# Fitting a nanobody to a helical face of a TetR regulator

How can a binder cover nonpolar side chains when acids and bases lie all around them? A helical face of a TetR family transcriptional regulator from Thermaceae posed this problem, mixing leucine, isoleucine and alanine with charges of both signs. Burying hydrocarbon is generally favorable, but taking water away from a charge is costly unless a polar partner replaces it.

Every structure and binding outcome here came from computation rather than experiment.

Target sequence: MVTTTRDRILEEAAKLFTEKGYEATSVQDLAQALGLSKAALYHHFGSKEEILYEISLLALKGLVAAGEKALEVADPKEALRRFMEAHARYFEENYPFFVTMLQGIKSLSPENRLKTIALRDRHEENLRAILRRGVEQGVFREVDVALAGRAVLSMLNWMIRWFRPDGPMRAEEVARAYHDLILRGLERGSA

Starting nanobody: EVKLVESGGGLVQPGGSLRLSCAASGFTDSIEIMGWYRQTPGKQRDLVADITRGGRTDYGDSVKGRFTISRDNTKNTVYLQMNSLKPEDTAVYYCAALVLSDDPDVYWGQGTQVTVSS

The two are predicted to dock like this:
């Protein structure tokens, strides 16, 4: 069981930021929800922005780790499916952290935004590596790997706008449907 | 030893141009992002522009269309072409380099003064 005060602050903050919005959530709101003084909160984090950054960092490191496992899969079609499913599963399982990260990026300090962009770019490069390998092996047709990767991630990330965790579909099921749609356009031999 | 050396700052008239350079040396890992930030007294550093190793760029709203960032990966050098300069562009300009290992690490240059006044 993860029970550190620091972890509790991050978990509650992510929930409140998702429910109320980052800008609308005060340090006092966080303190009250946690049963802590503002001073106790500031002992752990120097600012609300630092809390946002730590949530974003954890969300992105976990997302990168989840997607990296797909790189171990030899078949590029299966690797692409695993990558997309891992992304969507991570999104659903870590919903408050993931939503906070995606919606909060513009509220980060310039340095912290740069750091989050770097991790986002690593995740995208892992996807590009899968696509590139499929092209090199002749499994995928010749495509602009950067553009194809952007299209895939755009579809997955846009789920924050319409996907409901308590809805009838699991995020992994959505990713599987998206994979089928995309694969029809990628496979060599499609006319 | 990791080092970022800025050059190209100075005094220029409104409407003029400057080109900033920042050469990175001593890095053993690839530099994922290089960029420029600026700071006026009493304010936080603001993004001016950044560029990834693959060439993707981002610009601060106030400089879009006037400034162009570019990068030479073989020299580990980033450039900022600043055109149509305005008095509000007056600031210290800092070079930034991001290395991505397990955690992102950002390195900063010493800064170079840009002053736009008649």
């Amino acid at each position: 069981m993860v029970t550190t005060t620091r972890d509790r602050i991050l978990e509650e903050a992510a929930k409140l930021f998702t429910e109320k919005g980052y800008e609308a959530t005060s340090v006092q709101d966080l303190a009250q929800a946690l049963g802590l003084s503002k001073a106790a909160l500031y002992h752990h984090f120097g600012s609300k922005e630092e809390i946002l950054y730590e949530i974003s960092l954890l969300a992105l490191k976990g997302l990168v780790a989840a997607g990296e496992k797909a790189l171990e899969v030899a078949d590029p079609k299966e690797a692409l499916r695993r990558f997309m499913e891992a992304h969507a599963r991570y999104f659903e399982e870590n919903y408050p952290f993931f939503v906070t990260m995606l919606q909060g990026i513009k509220s980060l300090s310039p340095e912290n935004r740069l750091k989050t962009i770097a991790l986002r770019d690593r995740h995208e490069e892992n996807l590009r590596a899968i696509l590139r390998r499929g092209v090199e092996q002749g499994v995928f047709r010749e495509v602009d790997v950067a553009l194809a990767g952007r299209a895939v991630l755009s579809m997955l990330n846009w789920m924050i706008r319409w996907f409901r965790p308590d809805g009838p579909m699991r995020a992994e099921e959505v990713a599987r449907a998206y994979h089928d749609l995309i694969l029809r356009g990628l496979e060599r031999g499609s006319a | 030893e990791v080092k970022l050396v800025e050059s190209g700052g100075g005094l220029v008239q409104p409407g003029g141009s400057l080109r900033l350079s920042c050469a990175a040396s001593g890095f053993t890992d690839s530099i994922e992002i290089m960029g420029w930030y600026r700071q006026t007294p009493g304010k936080q550093r603001d993004l001016v522009a950044d560029i990834t190793r693959g060439g993707r760029t981002d610009y601060g709203d106030s400089v879009k269309g006037r400034f162009t960032i570019s990068r030479d990966n073989t020299k580990n050098t980033v450039y900022l072409q600043m055109n149509s300069l305005k008095p509000e562009d007056t600031a210290v300009y800092y070079c930034a380099a991001l290395v991505l290992s397990d955690d992102p690490d950002v390195y900063w240059g010493q800064g170079t003064q840009v002053t736009v006044s008649s």

Residues are numbered sequentially along each chain, without an antibody numbering scheme. Each step applied one or two replacements to the incumbent, meaning the best design so far.

## Step 1. Ser101 to Arg

Ser101, in the binder's CDR3 loop, had no steady contact with the target. With Arg in its place, the design ranked higher and became the incumbent.

Arg101 found no steady partner either. Binder Arg56 no longer lay near target Arg120, which may have eased repulsion, but the contacts offered no direct explanation.

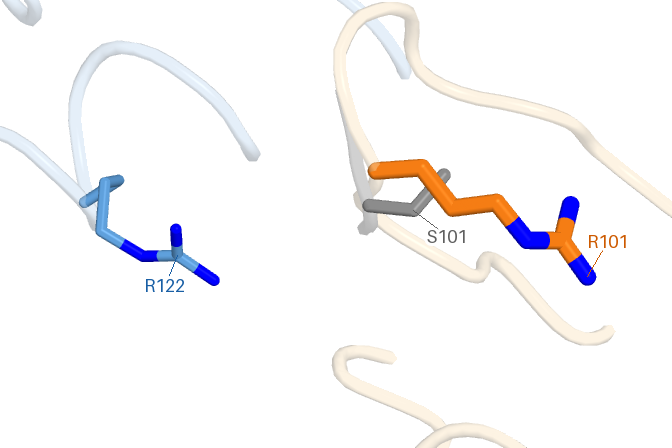
Ser101 to Arg near target Arg122, with the old side chain gray, the new one orange and the target blue. These views use one predicted model apiece and draw its polar contacts as dashes; the discussion ignores those that don't recur across predictions.

## Step 2. Leu100 to Thr and Pro104 to Leu

In CDR3, Leu100 rested against target Leu119 and Arg122, and Pro104 against target Leu57, Lys115 and Leu119. Computed binding went down sharply, and the incumbent stayed.

The variant could not be placed reliably on the target. Thr offers less nonpolar surface and Leu lacks proline's backbone restraint, so either could have unsettled the loop.

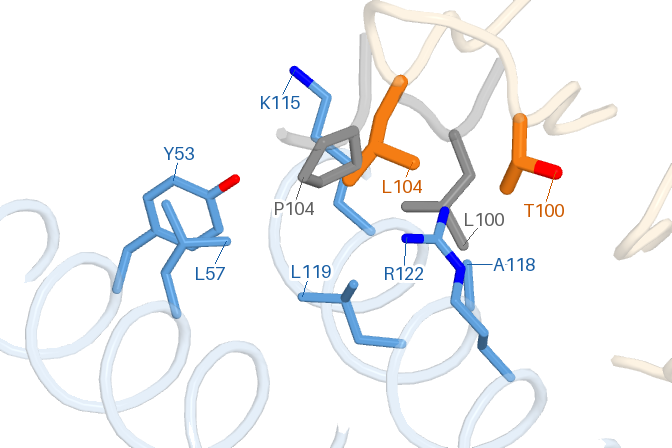
Leu100 to Thr and Pro104 to Leu, with target Leu57, Lys115, Leu119 and Arg122.

## Step 3. Ile33 to Met and Leu100 to Tyr

Ile33 in CDR1 touched target Leu114 and Ala118, while binder Leu100 covered target Leu119 and Arg122. The pair ranked far lower and was discarded.

No dependable model of the complex emerged. The longer side chains may have fitted poorly against the helix, though their effects could not be separated.

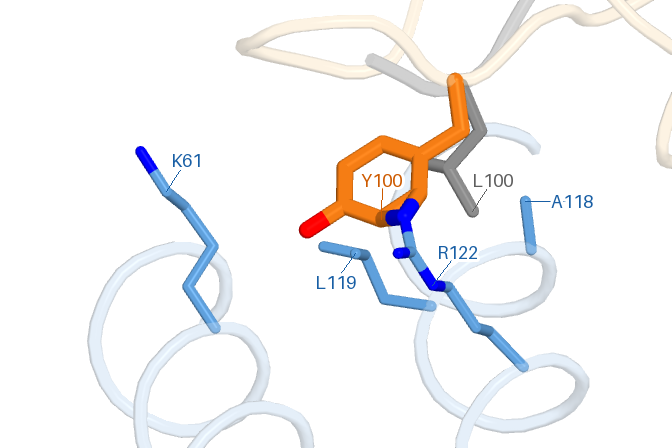
Leu100 to Tyr, with target Lys61, Ala118, Leu119 and Arg122.

## Step 4. Glu32 to Arg

This replacement reversed a charge in CDR1, where Glu32 formed a salt bridge with target Arg122. The design ranked far below the incumbent, which kept its place.

Arg32 bridged to target Glu125 instead, and binder Arg101 gained a backbone hydrogen bond to target Arg122. These plausible contacts did not explain the drop.

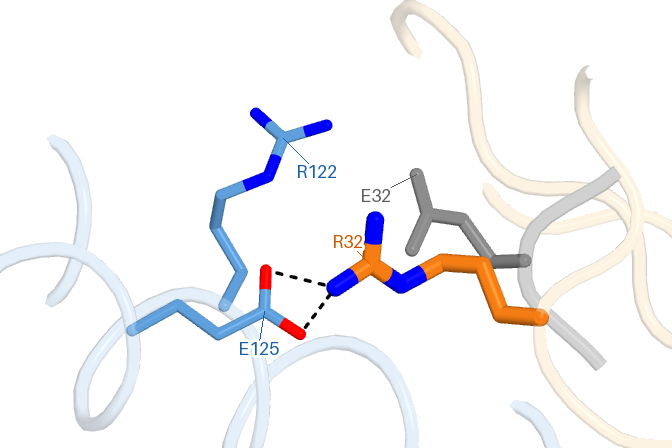
Glu32 to Arg, with target Arg122 and Glu125.

## Step 5. Asp50 to Asn and Pro104 to Lys

Asp50 in CDR2 only grazed target Leu114, whereas binder Pro104 lay against target Leu57, Lys115 and Leu119. Computed binding fell steeply, and neither replacement was kept.

The binder's placement became uncertain. A lysine near target Lys115 might have been repelled, but losing the proline ring or the Asp50 charge could also have mattered.

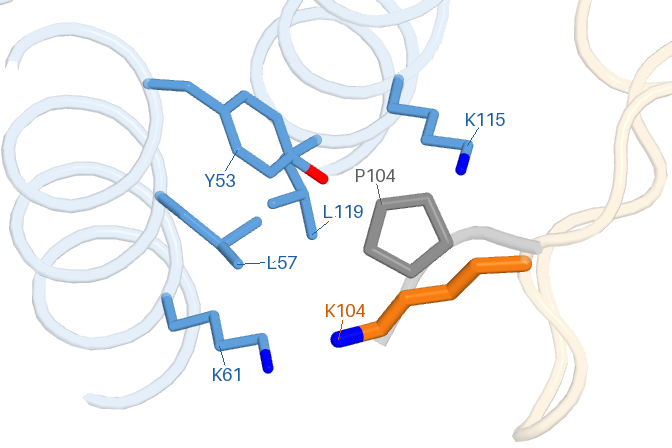
Pro104 to Lys, with target Leu57, Lys61, Lys115 and Leu119.

## Step 6. Leu98 to Asp

Leu98 in CDR3 sat on target Leu114, Lys115 and Ala118. With Asp there, the design ranked far lower and was dropped.

Modelling gave no trustworthy arrangement of the two proteins. The likely cost was burying a carboxylate against mostly nonpolar surface, which the nearby lysine apparently could not offset.

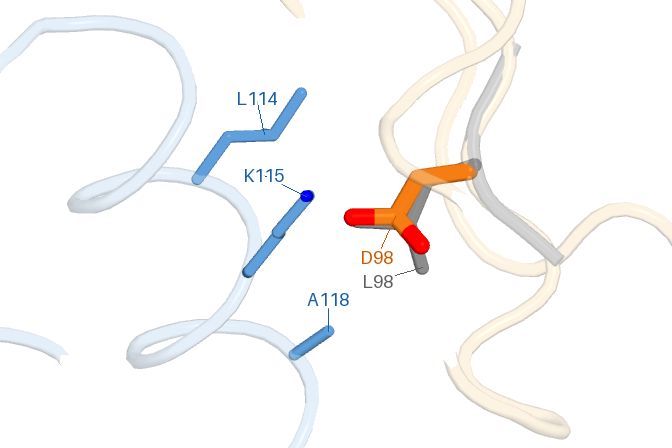
Leu98 to Asp, laid onto the earlier design's pose, with target Leu114, Lys115 and Ala118.

## Step 7. Ile33 to Val and Leu98 to Val

Both binder residues touched target Leu114 and Ala118, and Leu98 also reached target Lys115. Computed binding went up, and both valines entered the incumbent.

Val33 now met target Ile117 and Ala118, while Val98 kept target Leu114 and Ala118. Binder Thr52 settled against target Asp121, and binder Glu32 against target Ala118. Smaller side chains may have let the binder seat differently, outweighing the loss of its Arg56 salt bridge to Asp121 and the approach of Glu32 to that same acid. Neither valine was tested alone.

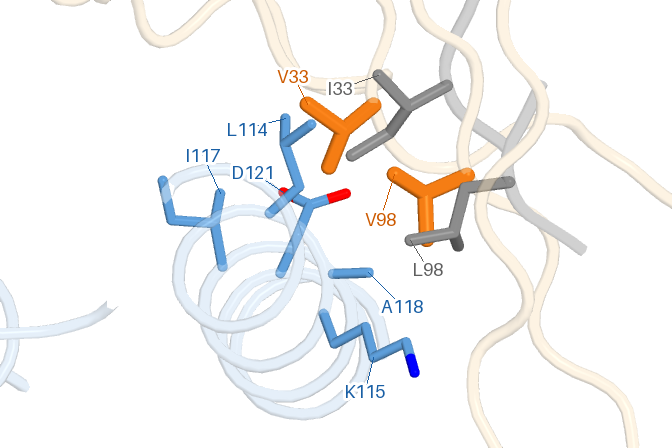
Ile33 to Val and Leu98 to Val, with target Leu114, Lys115, Ile117, Ala118 and Asp121.

## Step 8. Val98 to Phe and Pro104 to Trp

Aromatic rings replaced two CDR3 residues: Val98, on target Leu114 and Ala118, and Pro104, on target Leu57, Lys115 and Leu119. The result ranked much lower, leaving the incumbent unchanged.

Phe98 added contact with target Lys115, but Trp104 missed target Leu57. Binder Leu100 lost target Leu119, and binder Asp103 lost its salt bridge to target Lys61, suggesting that the added bulk displaced CDR3.

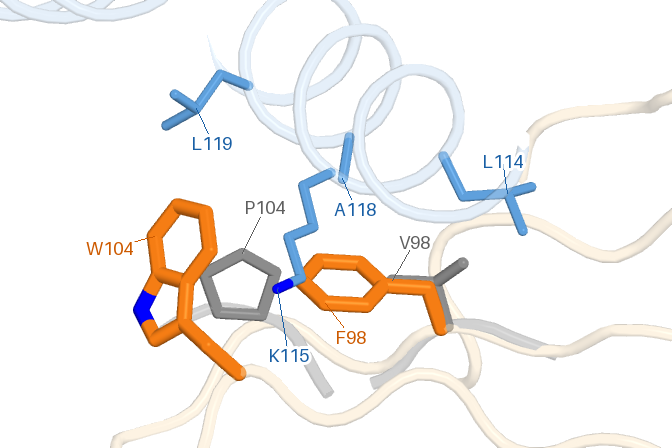
Val98 to Phe and Pro104 to Trp, with the old binder laid onto the new pose beside target Leu114, Lys115, Ala118 and Leu119.

## Step 9. Glu32 to Arg and Gly54 to Leu

Binder Glu32 touched target Ala118 and bridged to Arg122, but lay near the target's like-charged Asp121. Gly54 in CDR2 scarcely reached target Asp121 and Arg128. This design ranked higher and took over as incumbent.

Arg32 formed salt bridges with target Asp121 and Glu125, while lying against Ala118 and the positive Arg122. Leu54 spread across target Asp121, Glu124, Glu125 and Arg128, probably using the hydrocarbon portions of those charged residues. Arg32 alone had fared badly in step 4, so its value may have depended on Leu54 or the valines, or Leu54 may have supplied the gain.

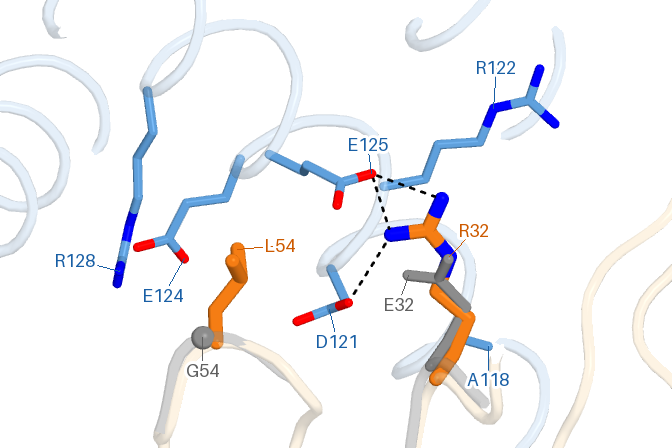
Glu32 to Arg and Gly54 to Leu, with target Asp121, Arg122, Glu124, Glu125 and Arg128.

## Step 10. Arg32 to Gly and Arg56 to Asn

Binder Arg32 paired with target Asp121 and Glu125. Arg56 in CDR2 bridged to target Glu124 and leaned on target Arg150 despite their shared charge. Computed binding went down, so both arginines stayed.

Gly32 only brushed target Asp121, while Asn56 made hydrogen bonds to target Glu124 and Arg150. These neutral contacts probably did not repay the lost salt bridges and packing.

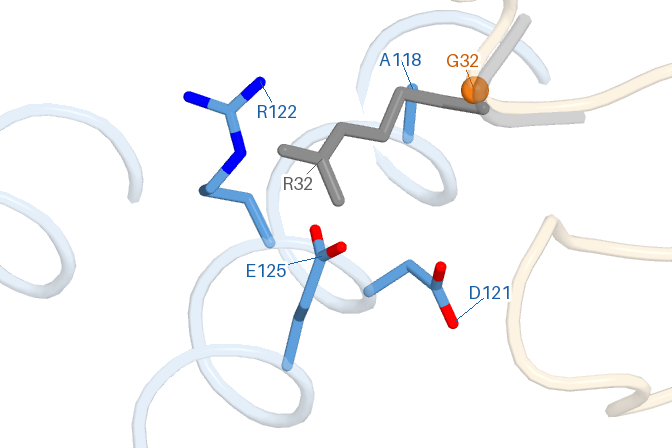
Arg32 to Gly, with target Ala118, Asp121, Arg122 and Glu125.

## Step 11. Arg32 to Ala and Pro104 to Arg

Besides its salt bridges, binder Arg32 covered target Ala118 and Arg122, while binder Pro104 touched target Leu57 and Lys115. The variant ranked far lower and was set aside.

Ala32 retained only target Ala118, and Arg104 made little more than glancing contact with target Lys115. Weakened contact in both loops plausibly accounted for the large fall.

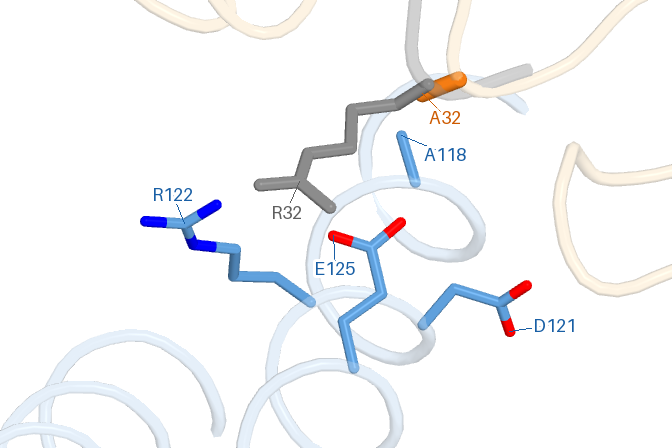
Arg32 to Ala, with target Ala118, Asp121, Arg122 and Glu125.

## Step 12. Arg32 to Tyr and Pro104 to Val

The same binder positions changed again, Arg32 facing target Asp121 and Glu125, and Pro104 facing target Leu57 and Lys115. This pair ranked lower than the incumbent and was not retained.

Tyr32 preserved broad packing and hydrogen-bonded to target Arg122 and Glu125. Val104 touched target Lys115 and Leu119 but not Leu57. The retained packing may explain why the loss was milder than in step 11, even without the salt bridges.

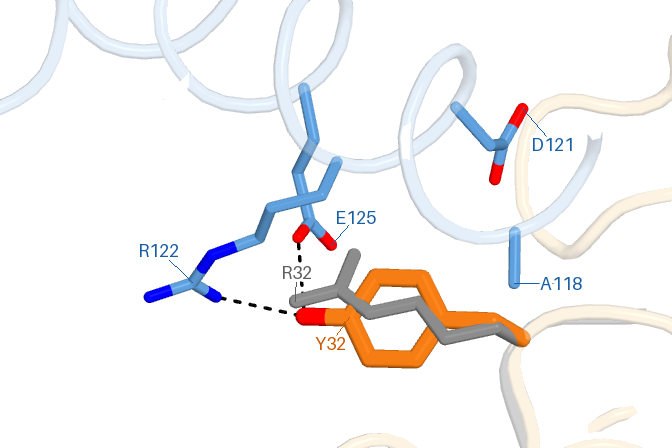
Arg32 to Tyr, with target Ala118, Asp121, Arg122 and Glu125.

## Step 13. Leu54 to Ile and Asp58 to Asn

In CDR2, Leu54 covered target Asp121, Glu124, Glu125 and Arg128, and Asp58 formed a salt bridge with target Arg113. Computed binding held about level, and the incumbent remained.

Ile54 covered the same residues and added a backbone hydrogen bond to target Arg128. Asn58 merely skimmed target Arg113 and Ile117. Either the lost bridge mattered little or gains elsewhere balanced it.

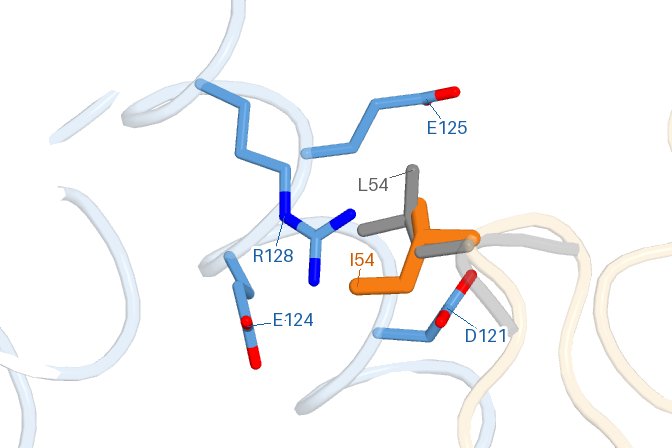
Leu54 to Ile, with target Asp121, Glu124, Glu125 and Arg128.

## Step 14. Arg56 to Glu and Ala96 to Ile

Binder Arg56 contacted target Glu124 and Arg150, while Ala96 in CDR3 hardly reached target Leu114. The ranking was essentially unchanged, and neither replacement was carried forward.

Glu56 bridged to target Arg128 and Arg150 but lay near the target's negative Glu124. Ile96 pressed against target Leu114, while binder Trp108 traded that leucine for target Glu111. These exchanges may have cancelled, since either charge at position 56 met both attraction and repulsion.

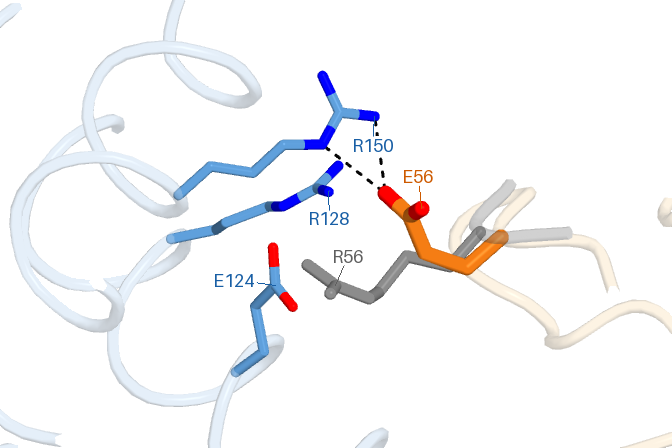
Arg56 to Glu, with target Glu124, Arg128 and Arg150.

## Step 15. Asp103 to Thr

Asp103 in CDR3 formed a salt bridge with target Lys61. Computed binding stayed about the same with Thr, so the incumbent stood.

Thr103 kept only faint contact with that lysine, and binder Leu100 regained target Ala118. The bridge probably contributed little overall, as is common when water competes for both charges.

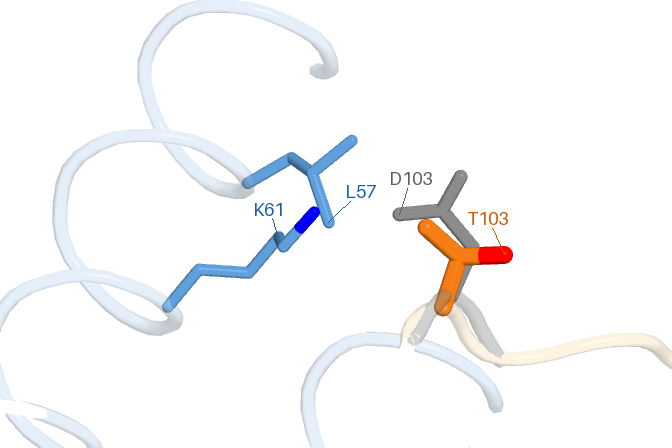
Asp103 to Thr, with target Leu57 and Lys61.

## Step 16. Arg32 to Lys and Leu100 to Ile

Binder Arg32 bridged target Asp121 and Glu125, and binder Leu100 rested on target Leu119 and Arg122. The design ranked lower and was not adopted.

Lys32 kept target Ala118 and Glu125 but lost Asp121 and Arg122. Ile100 held the old contacts and added target Ala118. Lysine's compact amine may have been unable to span both acids like arginine's broad guanidinium group, although Ile100 could have shared the blame.

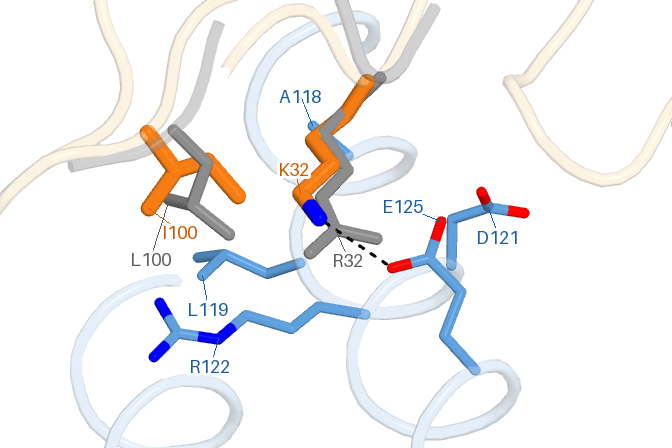
Arg32 to Lys and Leu100 to Ile, with target Ala118, Leu119, Asp121, Arg122 and Glu125.

## The final design

The incumbent from step 9 was the best overall and ranked far higher than the start, with a confidently predicted interface. It carried Glu32 to Arg, Ile33 to Val, Gly54 to Leu, Leu98 to Val and Ser101 to Arg.

Final nanobody: EVKLVESGGGLVQPGGSLRLSCAASGFTDSIRVMGWYRQTPGKQRDLVADITRLGRTDYGDSVKGRFTISRDNTKNTVYLQMNSLKPEDTAVYYCAAVVLRDDPDVYWGQGTQVTVSS

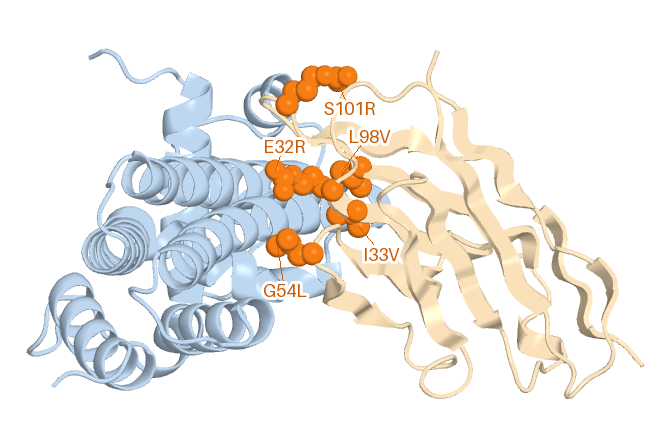
The final complex, with the target pale blue, the binder pale orange and side chains that differ from the start as orange spheres.

## What this target wants from a binder

The predictions favored compact nonpolar side chains over target Leu114, Ile117 and Ala118, supplied by binder Val33 and Val98. Beside them, they favored keeping binder Leu100 on target Leu119 and Arg122, and binder Pro104 on target Leu57 and Lys115. Every variant that altered either ranked lower, though each carried a second replacement.

Over the target's charged stretch from Asp121 to Arg128, the preferred combination was binder Arg32, reaching both Asp121 and Glu125, with a branched hydrocarbon such as Leu or Ile at position 54. Binder Arg101 was also favored, for no evident structural reason. Charges at binder positions 56, 58 and 103 appeared more negotiable.

The predictions argued against an acid at binder position 98, paired aromatics at 98 and 104, and introducing Arg32 without the accompanying replacements. A new salt bridge was not enough to raise computed binding, and seemed to help only where the surrounding side chains also fitted.